# Side-chain replacements in an antibody Fv against a four helix bundle protein

The target is a four helix bundle protein from a Flavobacteriales bacterium.

Target sequence, possibly one domain of the protein: MAITRFEYSIAWQKSMDMAVAVTDAVDNCKRFCFVDQVYRASVSVPSNIAEGFERPTKPDRLKYLVIAKGSCNETRSLLIFGKRKRLINAEQFEQLHGMVQESGKLIHAVMNSPYV

Starting Fv, with heavy (H:) and light (L:) chains each numbered sequentially: VH: EVQLQESGPSLVKPSQTLSLTCSVTGDSVTGQNWSWIRKFPGNKLEYMGYILIFGGTLYHPSLKSRISITRDTSKNQHYLQLSSVTTEDTATYYCANYSGEYWGEGTLVTVSA VL: DIVLTQSPATLSVTPGDSVSLSCRASQSVGFNLHWYQQKSHESPRLLIKYARMRESGIPSRFSGSGSGTDFTLSINSVETEDFGMYFCQQDKSEIPTFGGGTKLEIK

In silico complex, binder last:
């Protein structure tokens, strides 16, 4: 892939879809602290991708992508917690975890692109 | 809430440029990746291309020399131009968001002499 | 260049039957496989995204399964409004591609 704008846009798009799916899965959960952390971590992923895109320098863009990847890892950890606490079921976990992993791979690809 | 409406001519002559408009309501034309998709006679769907939230474009390789997708933020519209059309470009043309949640009604464009 | 092959091309059923529609990708698309319904004279309607996630407003009789290269759309107890065309679409590649479709028709 030669176009950094494509990779950025797809990473943003897929992470947004992930954030929506993750938050939908916990919308009826009454564990306020868990839900709050899930929302913050998952939404932070596409938010930081978008923030990085608007930065004029490569170091700034990479800084925000690092934050986005960290939020991906946090979302993954929260999903594992949610599964172990039976707040999300095994089928939901398989799908959501796969989406979070793909989002992380896409962010990683953008970070390592020579065109970032 | 998001609504899309295609507009443009229903008949275009060979070798001319097909020009279509997608009017967006309920969202900003800079708020999503927006796509053009066409359905040929015989129910074959082709993803023609899309315009990215930040303004870059991606086009189907077979169309790359003839296609242009643009947008106008003041009118909240995005546009398809397909040059040098032939009868093989006869299709129903749709605008949609990239994820496919919202589609226009579609507009049949016939290319004939 | 990812080719999606849908089978069967046509599926004739009676309302109440349960059916499965197949989509096979020429190379892995992971979960990047989506299902659409298109009835005569209507725009495509997103049913399932990311192989398994039913879109808001889609009846629970629709479900998706699979990952990688082999995907299935299942309709449990087909209703009269379900007849029409079904397409799979992948967006793993830069330009998404559609399958050739399966026509679901009344027997």
């Amino acid at each position: 892939m030669a176009i950094t704008r494509f990779e950025y846009s797809i990473a943003w798009q897929k992470s947004m879809d992930m954030a929506v799916a993750v938050t939908d899965a916990v919308d009826n959960c009454k564990r306020f602290c868990f839900v709050d952390q899930v929302y913050r971590a998952s939404v932070s992923v596409p938010s930081n991708i978008a923030e990085g895109f608007e930065r004029p320098t490569k170091p700034d863009r990479l800084k925000y992508l690092v934050i986005a990847k960290g939020s991906c890892n946090e979302t993954r950890s929260l999903l594992i917690f949610g599964k172990r606490k039976r707040l999300i079921n095994a089928e939901q976990f398989e799908q959501l975890h796969g989406m979070v992993q793909e989002s992380g791979k896409l962010i990683h690809a953008v970070m390592n692109s020579p065109y970032v | 809430e998001v609504q899309l409406q295609e507009s443009g001519p229903s008949l275009v002559k060979p070798s001319q440029t097909l020009s279509l408009t997608c009017s967006v309501t309920g969202d900003s034309v800079t708020g999503q990746n927006w796509s053009w998709i066409r359905k040929f006679p015989g129910n074959k769907l082709e993803y023609m291309g899309y315009i990215l939230i930040f303004g870059g474009t991606l086009y189907h390789p077979s169309l790359k020399s003839r296609i242009s997708i643009t947008r106008d933020t003041s009118k909240n519209q995005h546009y398809l131009q397909l040059s040098s059309v032939t009868t093989e470009d006869t299709a129903t043309y749709y605008c949609a968001n990239y994820s496919g949640e919202y589609w226009g009604e579609g507009t049949l464009v016939t290319v004939s002499a | 260049d990812i080719v999606l092959t849908q089978s069967p091309a046509t599926l004739s059923v009676t309302p109440g039957d349960s059916v499965s529609l197949s989509c096979r990708a020429s190379q892995s698309v992971g979960f990047n496989l989506h299902w659409y319904q298109q009835k005569s004279h209507e725009s495509p309607r997103l049913l399932i995204k990311y192989a398994r996630m039913r879109e808001s407003g889609i009846p629970s009789r629709f479900s998706g399964s699979g990952s990688g290269t082999d995907f299935t759309l299942s309709i449990n107890s087909v209703e009269t409004e379900d007849f029409g065309m079904y397409f799979c679409q992948q967006d793993k590649s830069e330009i998404p591609t559609f399958g050739g479709g399966t026509k679901l028709e009344i027997k």

All structures and changes in binding described here come from computation, not measurement.

## H:L52F

In CDR-H2 of the starting Fv, H:L52 lies against target residues F6 and S9. Its replacement by phenylalanine is expected to enhance affinity greatly, and the variant becomes the parent sequence.

The ring rests on target R5 and S9. Nearby, H:N33 gains a hydrogen bond to target Q13, while H:F54 loses a backbone hydrogen bond to target R5. A broad, flat side chain probably covers the start of this helix better than a branched one.

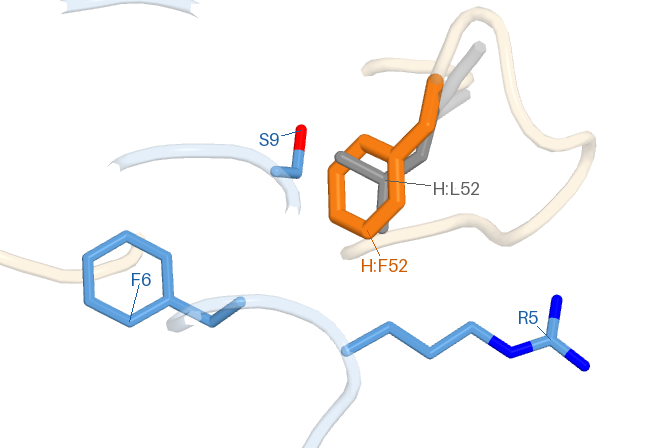
H:L52F beside target R5, F6 and S9, with the old side chain in gray, the new one in orange and target residues in blue. In every panel, a dashed line is a polar contact in that particular model; the text goes by what most predictions agree on, which may be fewer bonds.

## L:E94F

This replacement puts phenylalanine in CDR-L3, where L:E94 touches target F6. Predicted affinity is essentially unchanged, and the parent sequence is kept.

The ring reaches both F6 and I10 of the target, and L:F31 gains contact with target E94, but H:N33 loses its hydrogen bond to target S9. The gains and the loss may simply cancel.

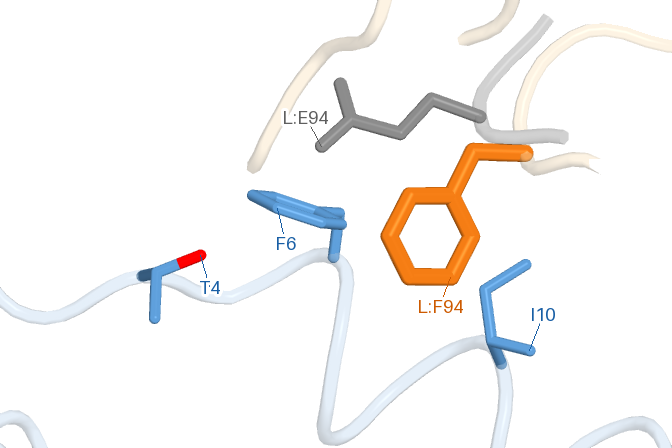
L:E94F with target T4, F6 and I10.

## H:F52Q

Glutamine takes the place of the H:F52 ring that covers target R5 and S9. The change is computed to be strongly unfavorable, so phenylalanine stays. No reliable binding geometry emerges, but a flexible polar amide is plausibly a poor substitute for a nonpolar packing surface.

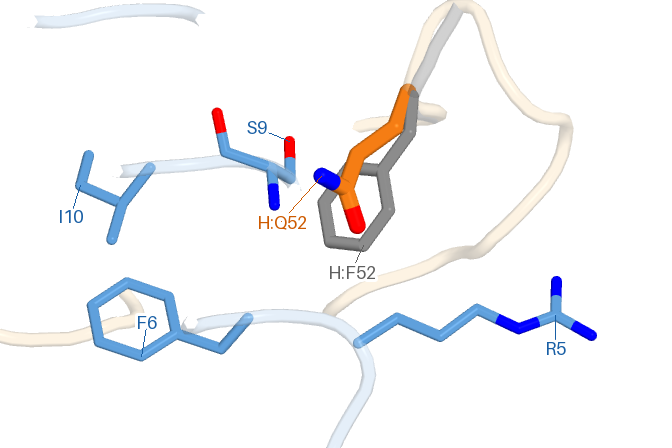
H:F52Q laid onto the parent's pose, with target R5, F6, S9 and I10.

## L:D91Q

L:D91 in CDR-L3 forms a salt bridge with target K14. Exchanging it for glutamine is expected to reduce affinity sharply, and the variant is set aside. The modelled complex is too uncertain to reveal new contacts. Glutamine can form hydrogen bonds but carries no charge, which suggests that the ion pair matters.

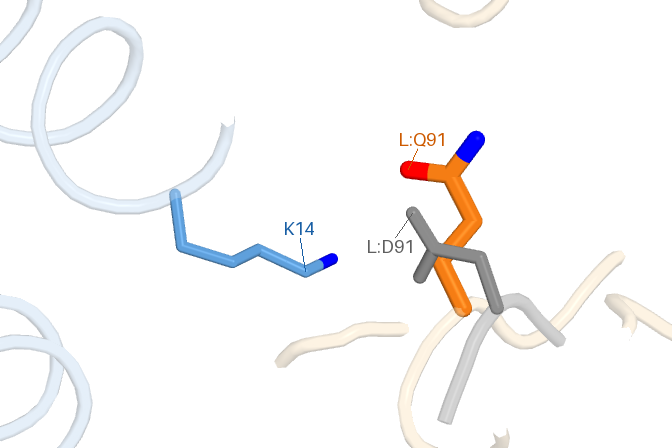
L:D91Q next to target K14.

## H:F52E

Here H:F52, in contact with target R5 and S9, becomes glutamate. A large drop in affinity is predicted, and the parent sequence stands.

The variant cannot be placed on the target with confidence. Although a carboxylate could in principle pair with target R5, this site appears to favor nonpolar bulk, and partly burying a charge would cost it favorable interactions with water.

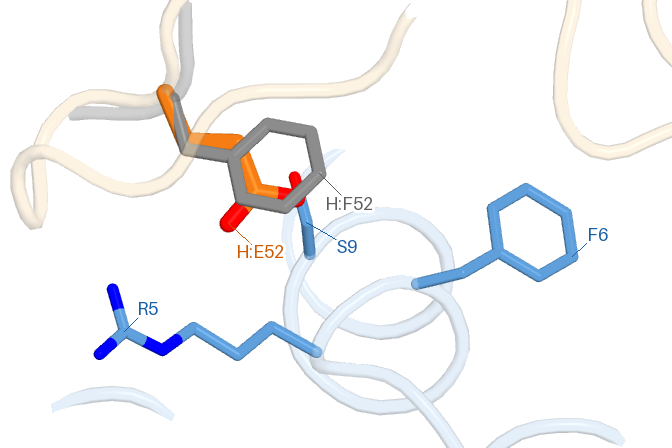
H:F52E superimposed on the parent's pose, near target R5, F6 and S9.

## L:P96G

Glycine replaces L:P96, a CDR-L3 residue with no persistent contact to the target. The replacement is computed to be highly favorable and joins H:L52F in the parent sequence.

Glycine makes no lasting contact either, and the differences appear elsewhere. H:F52 now touches target I10, H:I53 touches target S9, and the hydrogen bond from H:N33 to S9 moves to that residue's backbone. H:Y98 loses contact with target I10, and L:Y50 loses its hydrogen bond to target K14. Removing the rigid proline may let the neighboring heavy-chain loops settle differently, though the contacts alone do not explain so large a gain.

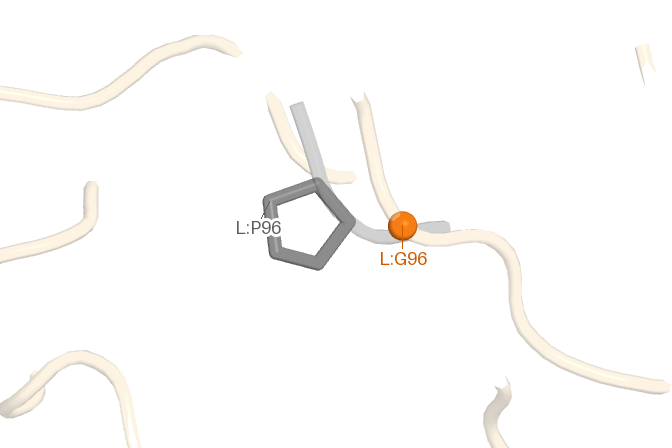
L:P96G, with no target residue close enough to be drawn.

## H:N33Q

H:N33 in CDR-H1 hydrogen-bonds to target Q13 and to the backbone of target S9. Glutamine, the same amide on a chain one methylene longer, is expected to reduce affinity greatly and is not adopted. The prediction yields no dependable pose. Because the functional group is unchanged, the likely problem is its placement, as hydrogen bonds are sensitive to distance and angle.

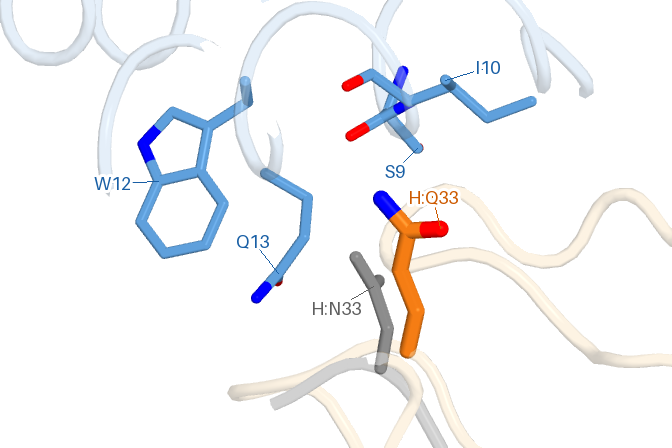
H:N33Q among target S9, I10, W12 and Q13.

## H:I53S

Serine is substituted for H:I53, which lies against target S9 and W12 from CDR-H2. This is computed to be unfavorable, and isoleucine is retained.

The serine only grazes S9 and no longer reaches W12, and H:F54 loses its backbone hydrogen bond to S9. Isoleucine probably both supplies a hydrophobic partner for the tryptophan and steadies the adjacent loop backbone.

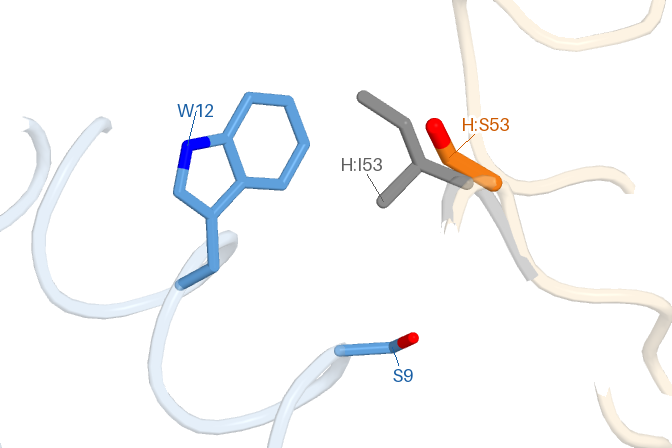
H:I53S with target S9 and W12.

## H:N33S

This variant shortens H:N33, the hydrogen-bond partner of target Q13 and the S9 backbone, to serine. Affinity is expected to fall steeply, leaving the parent sequence in place.

Serine makes only marginal contact with either residue, and the Fv shifts on the target. The backbone hydrogen bond between H:F54 and target S9 disappears, as does a salt bridge between L:K92 and target E102. The side chain seems too short to hold this anchor point, with consequences that extend to the other chain.

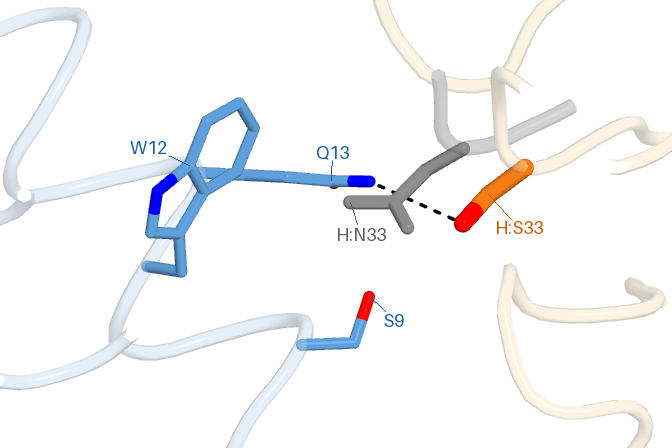
H:N33S beside target S9, W12 and Q13.

## L:Y50E

Glutamate replaces L:Y50 in CDR-L2. The tyrosine hydrogen-bonds to target D17, lies against D17 and M99, and has a backbone hydrogen bond with target Q95. The variant is computed to be very unfavorable and is dropped.

Its bound arrangement is unresolved. Loss of a ring that spans two target helices is a likely cause, perhaps compounded by repulsion between the new carboxylate and target D17.

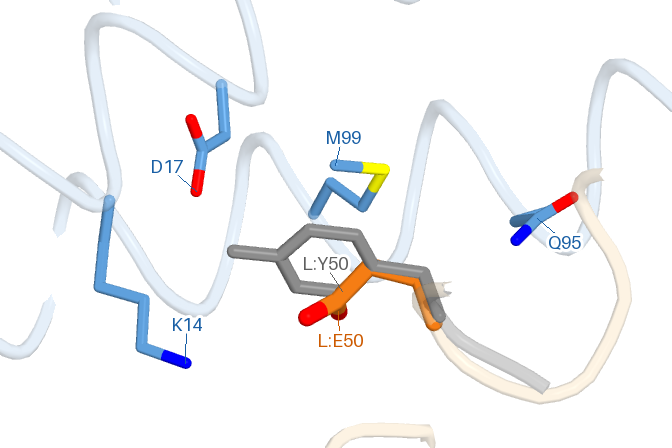
L:Y50E laid onto the parent's pose, with target K14, D17, Q95 and M99.

## L:D91Y

Tyrosine stands in for L:D91, the salt-bridge partner of target K14. The replacement is expected to reduce affinity substantially, so aspartate remains. No trustworthy complex is obtained. An aromatic ring can interact favorably with lysine, but here it apparently cannot make up for the missing charge, and its bulk may crowd the site.

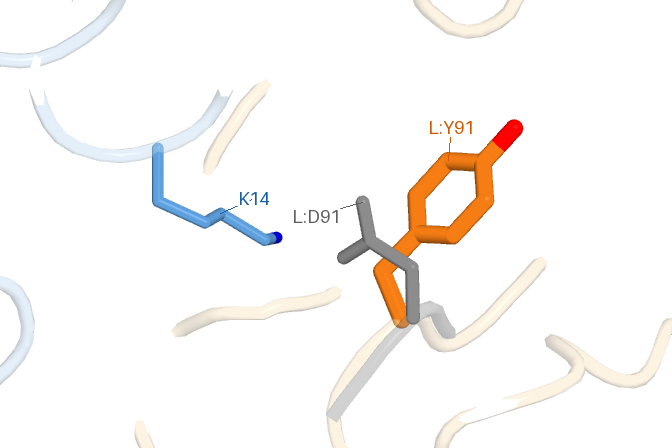
L:D91Y overlaid on the parent's pose, next to target K14.

## H:N33Y

H:N33, which links the target's S9 backbone and Q13, is changed to tyrosine. The computed effect is severely unfavorable, and the parent sequence is unchanged. Without a well-defined pose the cause is uncertain, but a large phenol is unlikely to fit where a compact amide bonds directly to the helix backbone.

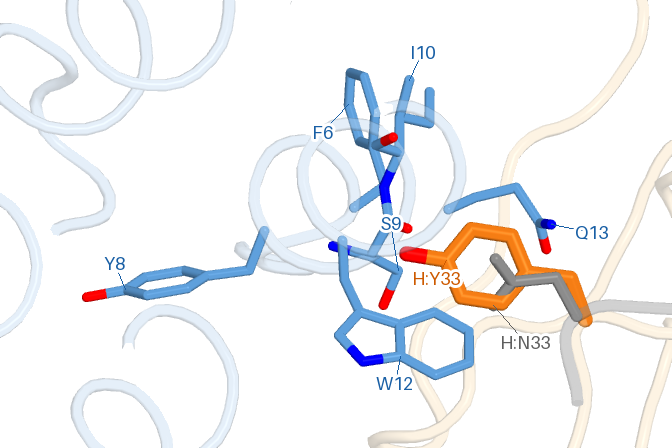
H:N33Y placed on the parent's pose, amid target F6, Y8, S9, I10, W12 and Q13.

## L:D91L

Leucine is introduced at L:D91, whose carboxylate pairs with target K14. Predicted affinity is much reduced, and the variant is discarded. Its contacts cannot be assigned reliably. Leucine branches much as aspartate does but offers the lysine no polar partner. Together with the glutamine and tyrosine variants, this points to negative charge as the property the position needs.

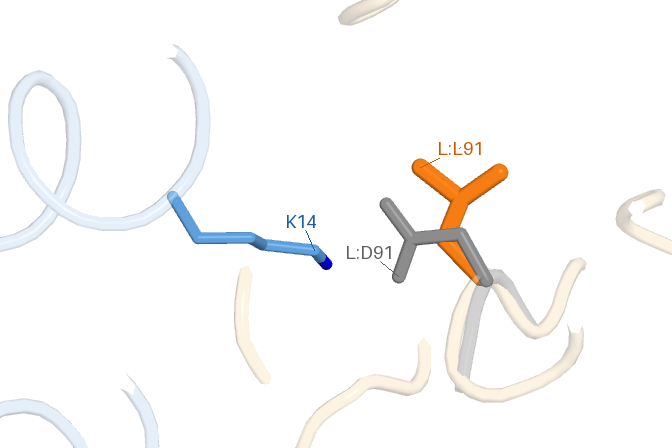
L:D91L superimposed on the parent's pose, with target K14.

## H:N33G

Glycine removes the H:N33 side chain that bonds to target Q13 and the backbone of S9. This is expected to reduce affinity markedly, and asparagine is kept. The model settles on no convincing binding mode. Since larger and smaller residues both fare badly, crowding cannot be the whole explanation, and the particular reach of the asparagine amide seems to matter.

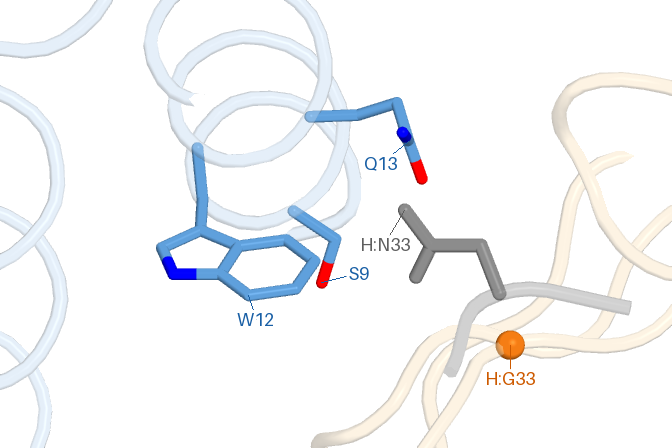
H:N33G near target S9, W12 and Q13.

## H:G56I

H:G56 in CDR-H2, which only brushes target T4, becomes isoleucine. The replacement is computed to be unfavorable and is not carried forward.

The new side chain meets target R5 and F6, and further packing appears between H:Y98 and target I10, L:F31 and target G98, and L:M53 and target M99. However, target S9 loses its backbone hydrogen bonds involving H:N33 and H:F54, along with its contact to H:I53. The added packing seems to be worth less than the network it disturbs.

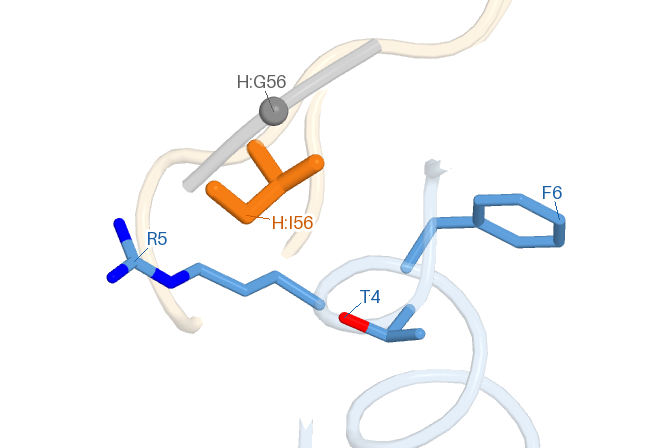
H:G56I with target T4, R5 and F6.

## L:Y50S

Serine keeps a hydroxyl but lacks the ring of L:Y50, which engages target D17, Q95 and M99. A large reduction in affinity is expected, so tyrosine stays.

The variant has no securely predicted pose. Its hydroxyl presumably falls short of D17, and little is left to cover M99. Serine adds no charge, so loss of the tyrosine itself could account for both this result and that of L:Y50E.

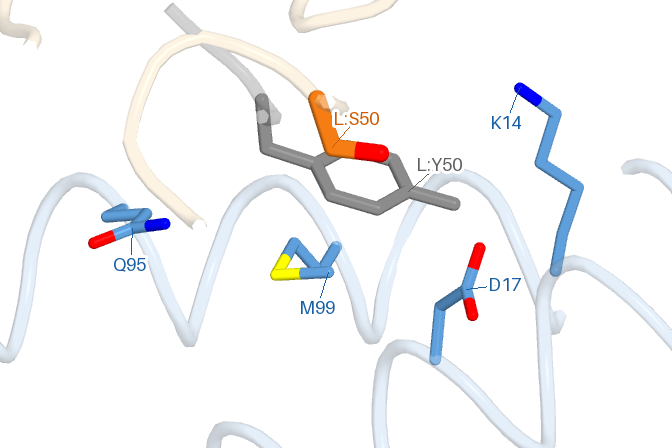
L:Y50S beside target K14, D17, Q95 and M99.

## L:K92Y

In CDR-L3, tyrosine replaces L:K92, which forms a salt bridge with target E102. The change is computed to be strongly unfavorable, and lysine is retained. The tyrosine finds no stable partner on the target, and the Fv moves to a different pose. The ion pair probably helps to fix the orientation of the light chain.

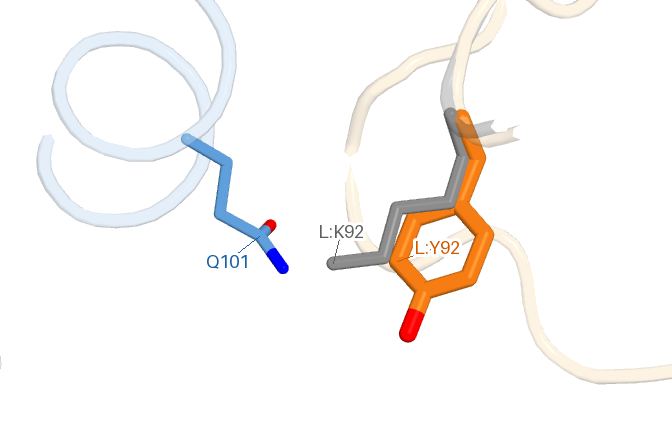
L:K92Y near target Q101, with the parent Fv laid onto the variant's pose.

## H:L52F+L:P96G

The best design overall carries H:L52F+L:P96G. It is expected to have much greater affinity than the starting Fv, and its interface is predicted with confidence.

Final sequence: VH: EVQLQESGPSLVKPSQTLSLTCSVTGDSVTGQNWSWIRKFPGNKLEYMGYIFIFGGTLYHPSLKSRISITRDTSKNQHYLQLSSVTTEDTATYYCANYSGEYWGEGTLVTVSA VL: DIVLTQSPATLSVTPGDSVSLSCRASQSVGFNLHWYQQKSHESPRLLIKYARMRESGIPSRFSGSGSGTDFTLSINSVETEDFGMYFCQQDKSEIGTFGGGTKLEIK

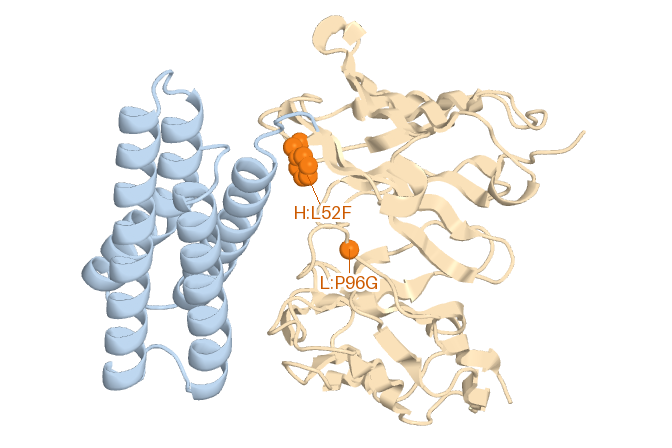
The whole final complex, with the target in pale blue, the Fv in pale orange and the side chains that differ from the start as orange spheres.

## What the target asks of a binder

The predictions favor a heavy chain that fits closely around target S9. Asparagine at H:33 bonds to that residue's backbone and to target Q13, which H:Y98 and H:S99 also engage. Nonpolar side chains surround this polar center. Phenylalanine is preferred over leucine at H:52, where it covers target F6, S9 and I10, and H:I53 supplies hydrophobic bulk against target W12. H:F54, which is not varied, extends the packing to target Y8, W12, A50 and F53.

On the light chain, the predictions favor complementary charges, with aspartate at L:91 for target K14 and lysine at L:92 for target E102. L:R52 pairs similarly with target E94, although its contribution is untested. Tyrosine suits L:50, where it combines a hydrogen bond to target D17 with packing against target M99. Glycine is favored over proline at L:96 despite making no steady contact, while L:94 accepts glutamate and phenylalanine about equally.

The same predictions argue against resizing H:N33, placing polar residues at H:52 or H:53, removing the ring of L:Y50, and neutralizing L:D91 or L:K92. They also disfavor isoleucine at H:56, where extra contact surface comes with a loss of hydrogen bonds around target S9.